The starting design was a 64-residue minibinder that laid two helices against the TIR domain of RUN1, a disease resistance protein from the grape Vitis rotundifolia.

Target sequence: ITYDVFLSFRGEDTRFNFTDHLYSALGRRGIRTFRDDKLRRGEAIAPELLKAIEESRSSVIVFSENYARSRWCLDELVKIMECHKDKKDPGHAVFPIFYHVDPSHVRKQEGSFGEAFAGYGENLKDKIPRWRTALTEAANLSGWPLQDGYESNQIKEITDSIFRRL

Starting binder: QEEYMRIAQRLFKEASRALKRRRARLYAEHGLGGFAEIEDAVEAEMYELIGRVEREARRQLRQQ

Structure prediction before any mutation:
Amino acid sequence: ITYDVFLSFRGEDTRFNFTDHLYSALGRRGIRTFRDDKLRRGEAIAPELLKAIEESRSSVIVFSENYARSRWCLDELVKIMECHKDKKDPGHAVFPIFYHVDPSHVRKQEGSFGEAFAGYGENLKDKIPRWRTALTEAANLSGWPLQDGYESNQIKEITDSIFRRL
Amino acid sequence: QEEYMRIAQRLFKEASRALKRRRARLYAEHGLGGFAEIEDAVEAEMYELIGRVEREARRQLRQQ
């Protein structure tokens, strides 16, 4: 195990706000965290990324407005949920965060999540059912819907909860 | 670290306006028929932007 936490997030939405603050808070607690923001992006998920997920004790998924507009994020999510469902002990824990998005929109692929799927074309139709299943399963897990409020308190609560469970 | 984050946030806010304008131009030119290709291109530009923001934020921090 190389990492305690793998962070899955949409850089456009949260890289230099919520995710950056969470990454720093996890680091201050000594939680080894992989933040995927430097790997070459293309049509295929990088082998280094798949290995990082497999070598992590857990994943934190920051769902945000543009998350589903990234095929990379959706492929990450599929892999994360595969690791979570793998019946190893200890299993891969998953901590979903709903950053200014309605959890029901993630679960049902509505709102911005529905809009993203309306755009994917014929050459991606084989992936769409897997992407949708992964979103629904992740949104059915216990997580943190973050709306209005003090983000620093919310990050502390999330970080404390992750620390206790690892 | 806190000062680094403040610099990086400011730089990214400025740079992301240009990215939003580029996304809008691409959709105006191609419509929704190019959705996956447009979003892939925007994502690639976003990661290049992130890298530049990180490097520039570190440079500015060193000047202090």

Every structure here was computed, and each effect on binding came from a calculation rather than an experiment.

Binder residues A8, Q9, F12, I50 and V53 gathered around F16, an aromatic residue in a target loop. Elsewhere, binder F35 rested against target R69, A116, G119 and Y120. Much of the rest was electrostatic: binder E39, D40, E43 and E54 formed salt bridges with target arginines, while binder R23 paired with target E12.

With Y47Q/E54K introduced in round one, the predicted verdict for binding was impairment. Binder E54 had paired with target R15; lysine faced it with a like charge, despite gaining a bridge to target D37. Binder Q47 only grazed D37, where tyrosine had rested. Either swap could have been responsible.

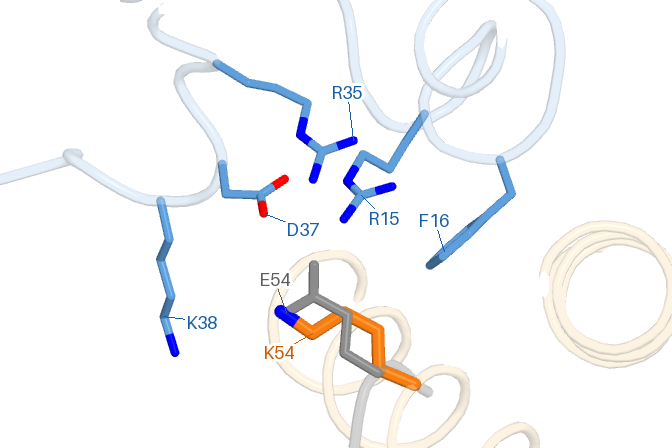
E54K near target R15, F16 and D37, with the old side chain gray, the new one orange and target residues blue. Here and below, any dashes link polar atoms that lie close in one sampled model; only those that persist from model to model count as bonds in the text.

Round two's mutant, Q9E/F12Y, showed enhanced binding in the model. Binder Y12 kept a ring against target F16 and also reached target E12, hydrogen bonding to its backbone, a plausible benefit of the added hydroxyl. Binder E9 lost glutamine's hydrogen bond to the F16 backbone but touched target N17. Both swaps entered the parent sequence.

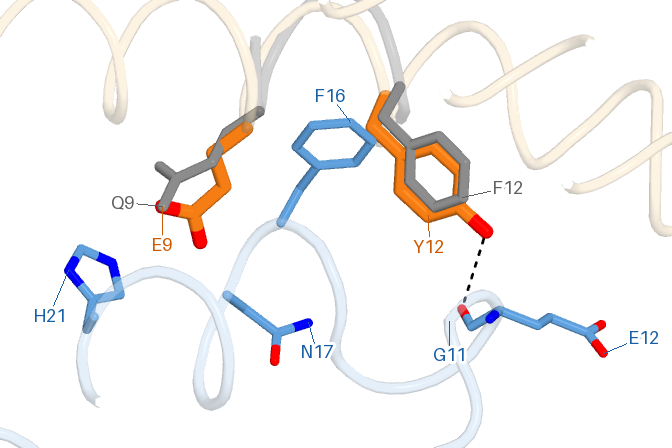
Q9E/F12Y beside target E12, F16 and N17.

Once Y12E/Y27L was in the sequence, predicted affinity was far lower. The binder could not be placed reliably, so its new contacts were unknown. Binder Y27 had only brushed target R69, making the loss of the Y12 ring from target F16 the likelier cause.

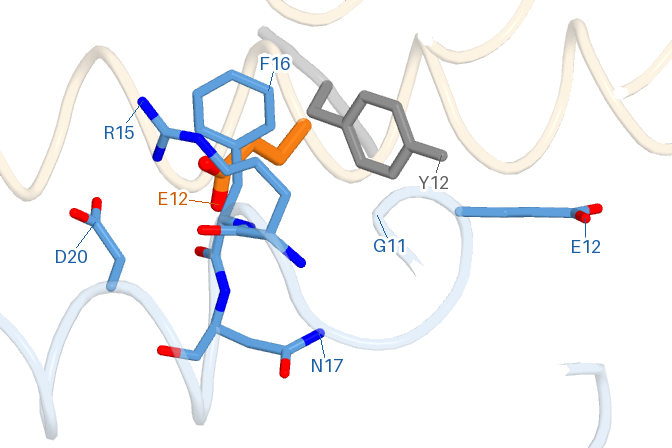
Y12E laid onto the parent's pose, near target E12, R15 and F16.

For E9A/E39D/D40T, the computed verdict was severe impairment, with no dependable binding arrangement. In the parent, binder E9 touched target F16 and N17, while E39 and D40 paired with target R69 and R71. Shortening one bridging acid and removing the other may have undone those pairs.

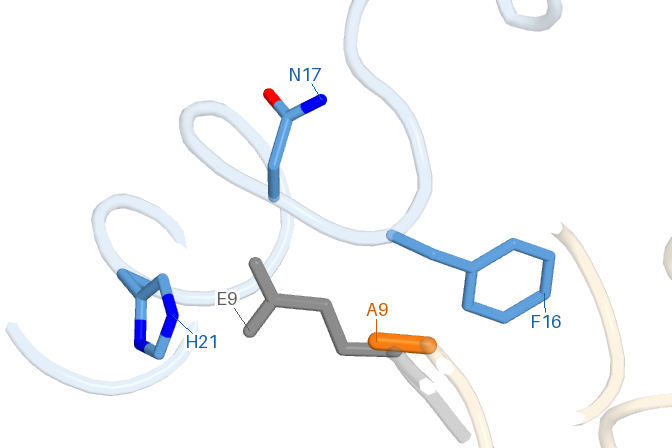
E9A with target F16, N17 and H21.

Round five brought L11V/M46F/I50F, and predicted binding was enhanced. Binder F46 kept methionine's contacts with target G11 and E12 and added R15 and F16. Binder F50 lay against target R15, F16 and D37, while position 11 made no consistent contact. The broad rings probably covered this loop more fully, though neither was tested alone. All three swaps joined the parent sequence.

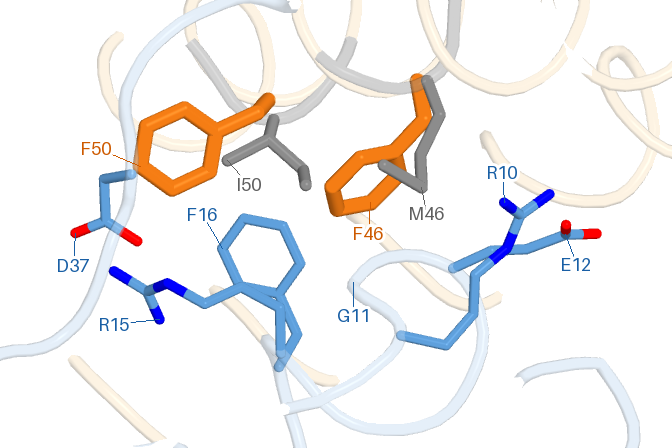
M46F/I50F among target G11, E12, R15, F16 and D37.

With F35E/F50Y in place, expected affinity fell sharply. Binder E35 retained target G119 but lost R69, A116 and Y120, whereas Y50 kept its neighbours and added a hydrogen bond to target R15. That pointed to position 35, where a carboxylate would poorly replace a nonpolar ring.

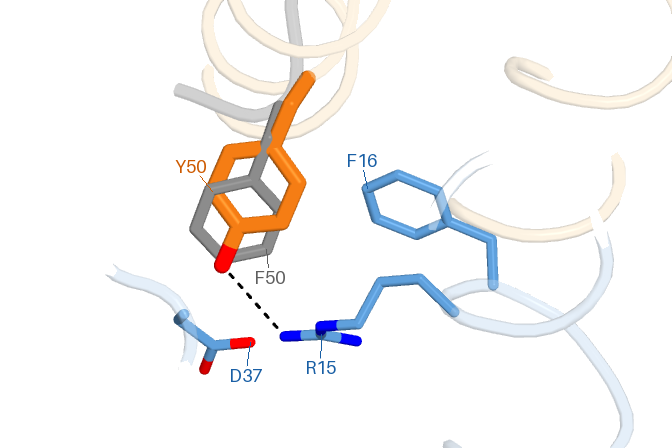
F50Y next to target R15, F16 and D37.

When R23K/E43F/F50H was introduced, the model's verdict was impaired binding. Binder K23 preserved the bridge to target E12. However, binder F43 abandoned target R10 and S70 for L39, R40 and R41, and the smaller H50 touched only target F16. Lost polar bonds and thinner packing may both have mattered.

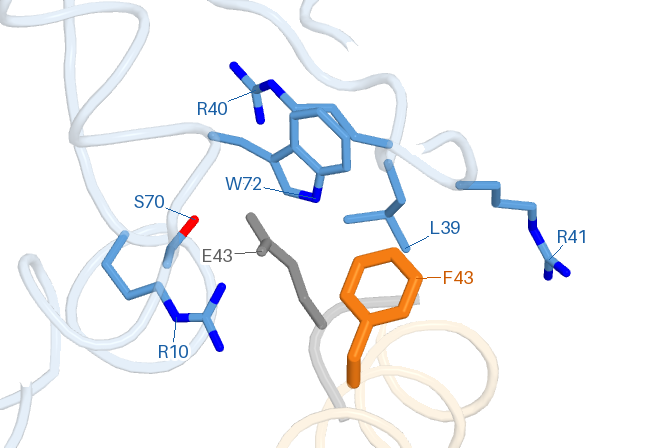
E43F with target R10, L39, R40, R41 and S70.

The M5Q/E9V mutant had greatly diminished predicted binding. Binder M5 had stretched along target D20, H21 and S24, but glutamine offered just a hydrogen bond to S24. Binder V9 kept target F16 and lost N17. Together the swaps appeared to loosen this end of the first helix.

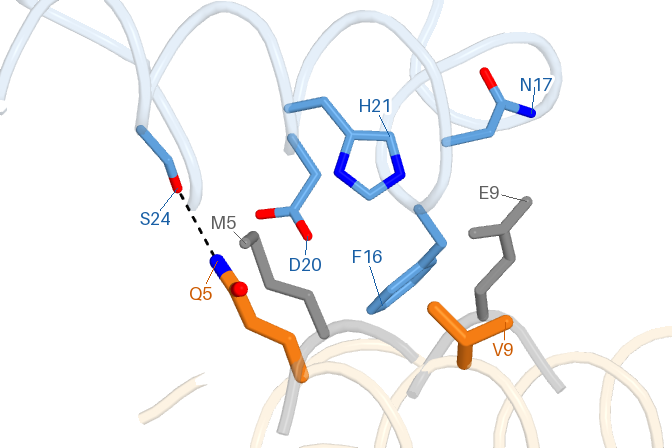
M5Q/E9V facing target F16, N17, D20, H21 and S24.

Once Y27W/D40E was present, computed affinity was lower. Binder W27 skimmed target R69 just as tyrosine had, while E40 lost aspartate's salt bridge to target R71. The charge was unchanged, which suggested that side-chain length mattered for this pairing.

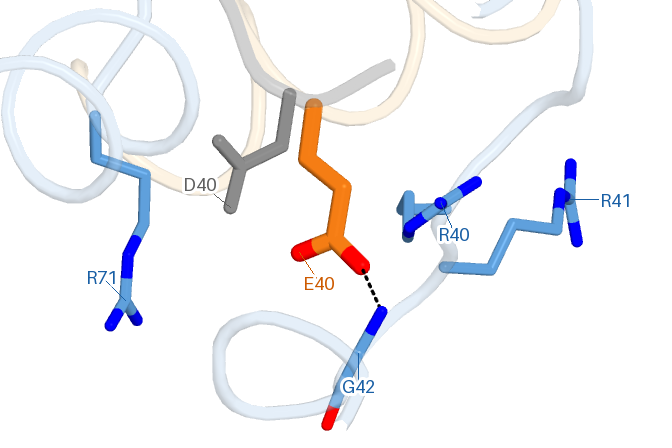
D40E near target G42 and R71.

Round ten introduced L19Y/F35G/E43D, and the prediction was severe impairment. Binder G35 made a backbone hydrogen bond with target G119, but the ring's packing was gone. Binder D43 held target R10 while losing S70, and binder E39 let go of R10. A new hydrogen bond from binder Y19 to target E12 apparently could not compensate.

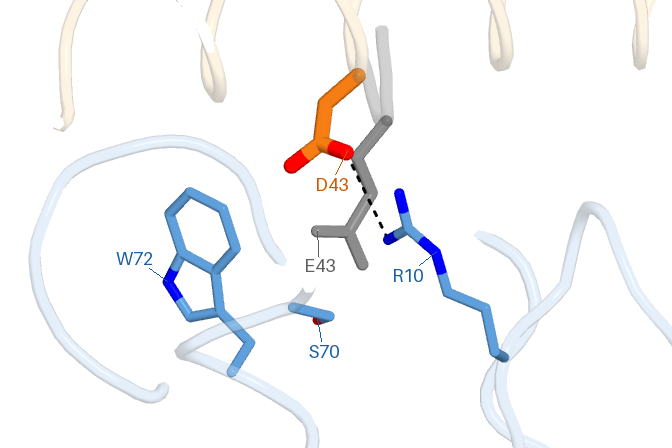
E43D beside target R10, S70 and W72.

In mutant Y12K/E54R, modelled binding was much diminished. Binder K12 still touched target F16 but lost the hydrogen bond to the target's E12 backbone, and binder M5 lost its contacts. Binder R54 put a positive charge beside target R15, probably replacing attraction with repulsion, as in round one.

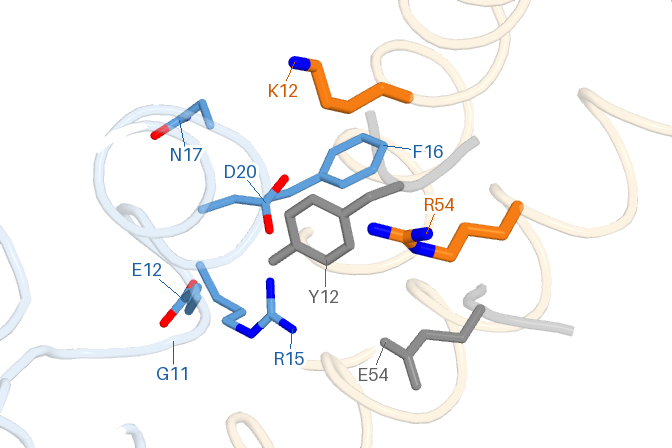
Y12K/E54R around target E12, R15 and F16.

With L19F/R23A in the sequence, predicted affinity dropped steeply. Binder F19 touched target E12 as leucine had, but alanine at 23 could not replace arginine's salt bridge to that residue. The bridge seemed worth having even though it placed binder R23 near the like-charged target R10.

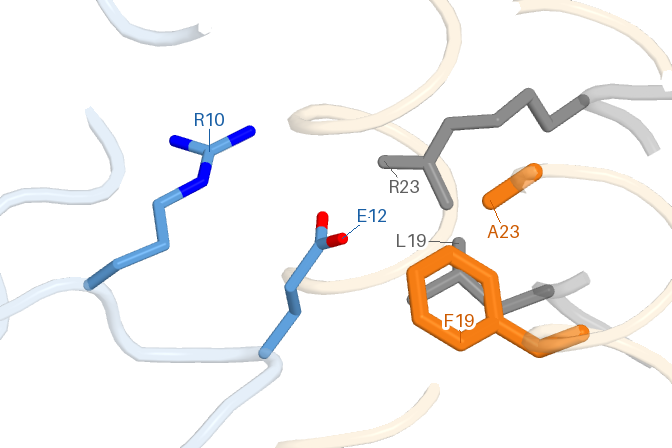
L19F/R23A with target R10 and E12.

Introducing R23M/E39M drew a computed verdict of heavy impairment. Binder M23 touched target E12 without pairing charges, and M39 scarcely reached target R10 and R69, both formerly bridged by glutamate. Nonpolar chains of similar length appeared to be poor substitutes on this charged surface.

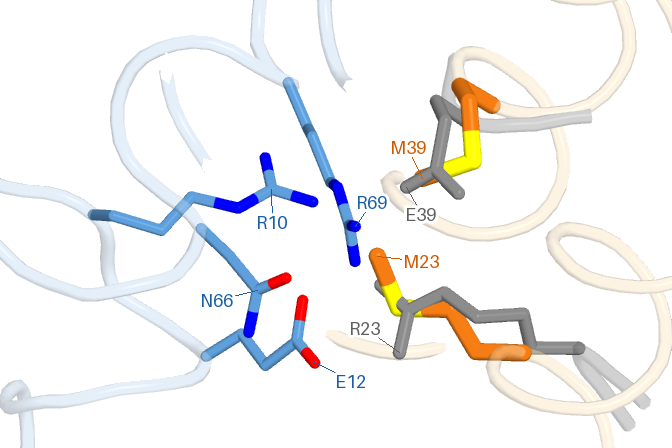
R23M/E39M among target R10, E12, N66 and R69.

Next came mutant A8L/L19Y, whose predicted binding was greatly diminished. No trustworthy complex emerged to explain why. Binder A8 had sat against target F16 and L19 against target E12, so larger side chains might have crowded either spot.

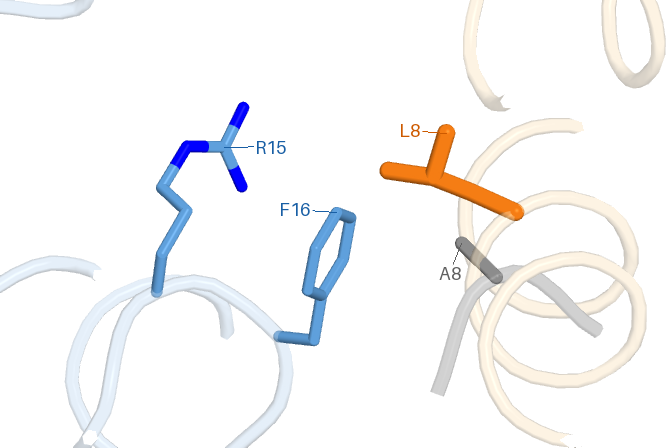
A8L alongside target R15 and F16.

Once Y12H/E39R was in, expected affinity was far lower, and the binder's placement was again uncertain. Binder E39 had bridged target R10 and R69, so an arginine there would probably be repelled. Histidine at 12 may also have fallen short of the target backbone that tyrosine reached.

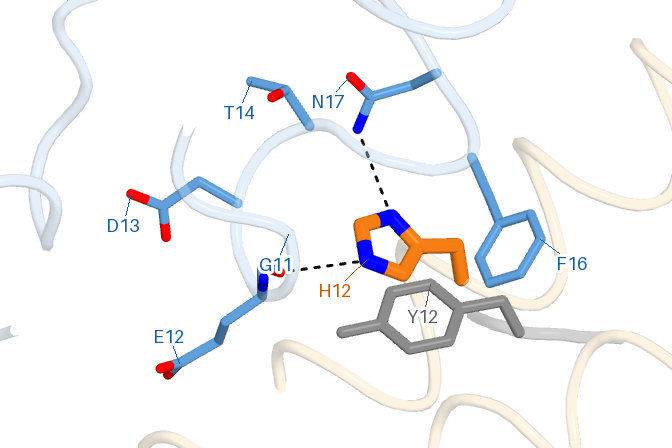
Y12H near target E12, F16 and N17.

For F50W/E54N, the modelled verdict was a large impairment. Binder W50 kept phenylalanine's contacts and added target L39, but N54 lost the salt bridge to target R15, and binder Y12 no longer packed against target E12. The missing charge, the bulkier ring or both could have outweighed the added contact.

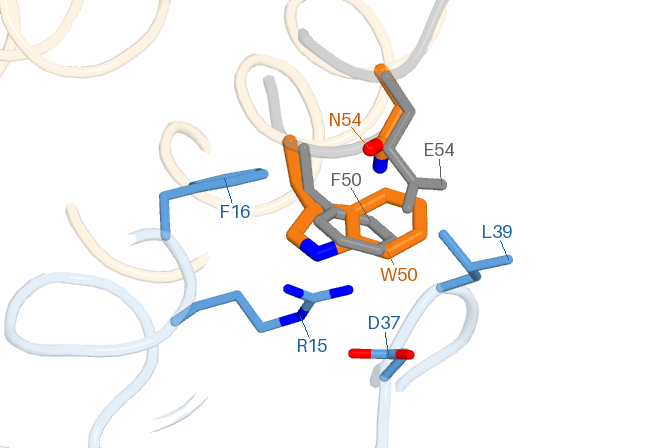
F50W/E54N with target R15, F16, D37 and L39.

Mutant Y12R/E43R was predicted to bind far more weakly, and the model settled on no reliable arrangement. The swaps removed the binder's Y12 ring from target F16 and reversed a charge that had paired with target R10, both plausible costs beside so many target arginines.

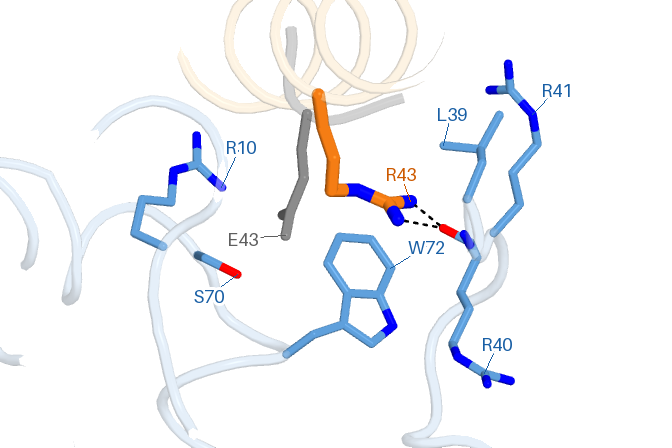
E43R amid target R10, R40, R41 and S70.

With G33A/Y47K in the sequence, computed affinity was higher. Binder K47 kept tyrosine's contact with target L39 but not D37, and A33, in the binder's loop, had no lasting target contact. Binder L32 and K20 now touched target G119 and E12 respectively, while binder F46 lost target G11, R15 and F16. These mixed shifts did not clearly explain the gain. Both swaps passed into the parent sequence.

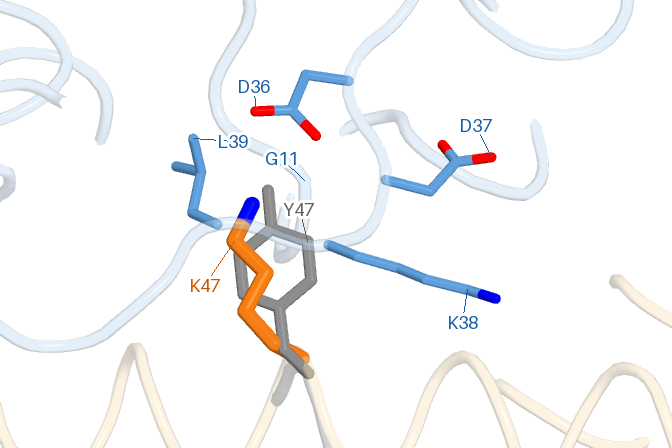
Y47K beside target D37, K38 and L39.

When R23A/F50K was introduced, the predicted verdict was severe impairment, with no credible placement of the binder. The swaps took away the binder's salt bridge to target E12 and replaced a ring lying against target R15 and F16 with a positive charge. Either might have unsettled the complex.

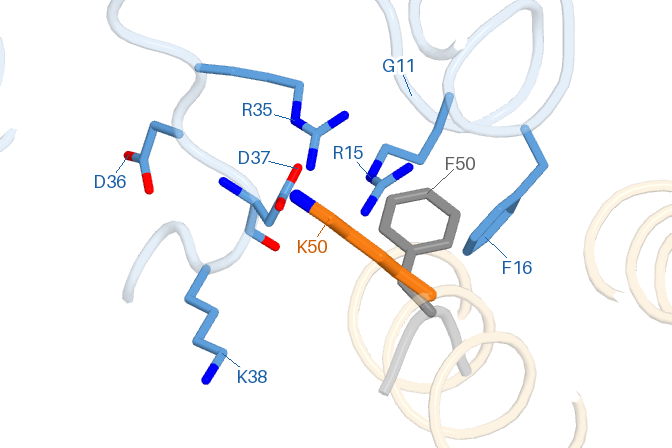
F50K laid onto the parent's pose, near target G11, R15 and F16.

The best design overall carried Q9E/L11V/F12Y/G33A/M46F/Y47K/I50F. It had a confidently modelled interface and was predicted to bind far better than the start.

Final binder: QEEYMRIAERVYKEASRALKRRRARLYAEHGLAGFAEIEDAVEAEFKELFGRVEREARRQLRQQ

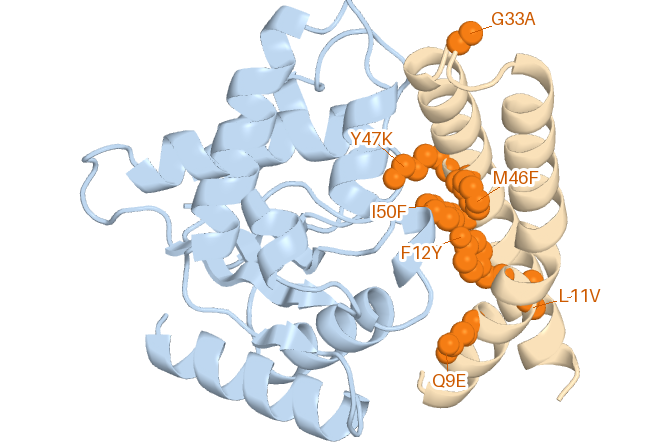
The whole final complex, with the target pale blue, the binder pale orange and side chains that differ from the start as orange spheres.

The predictions favored a binder that wrapped the target's G11 to F16 stretch in aromatic side chains: tyrosine at binder position 12, which combined packing with a hydrogen bond to the target backbone, and phenylalanines at 46 and 50. The best design also kept a small A8 and a nonpolar V53 against target F16, M5 along target D20, H21 and S24, and F35 on the patch around target Y120. Binder positions 9 and 47 accepted glutamate and lysine.

Around that packing, the predictions favored matched charges: binder E39 with target R10 and R69, D40 with target R71, E43 with target R10, E54 with target R15, and R23 with target E12. Because swaps always came in groups, each position's share remained an inference. Taken together, the computed outcomes argued against reversing or neutralizing those charges, changing the lengths of the bridging acids, stripping the ring from binder position 12 or 35, and making position 50 more polar or bulkier than phenylalanine.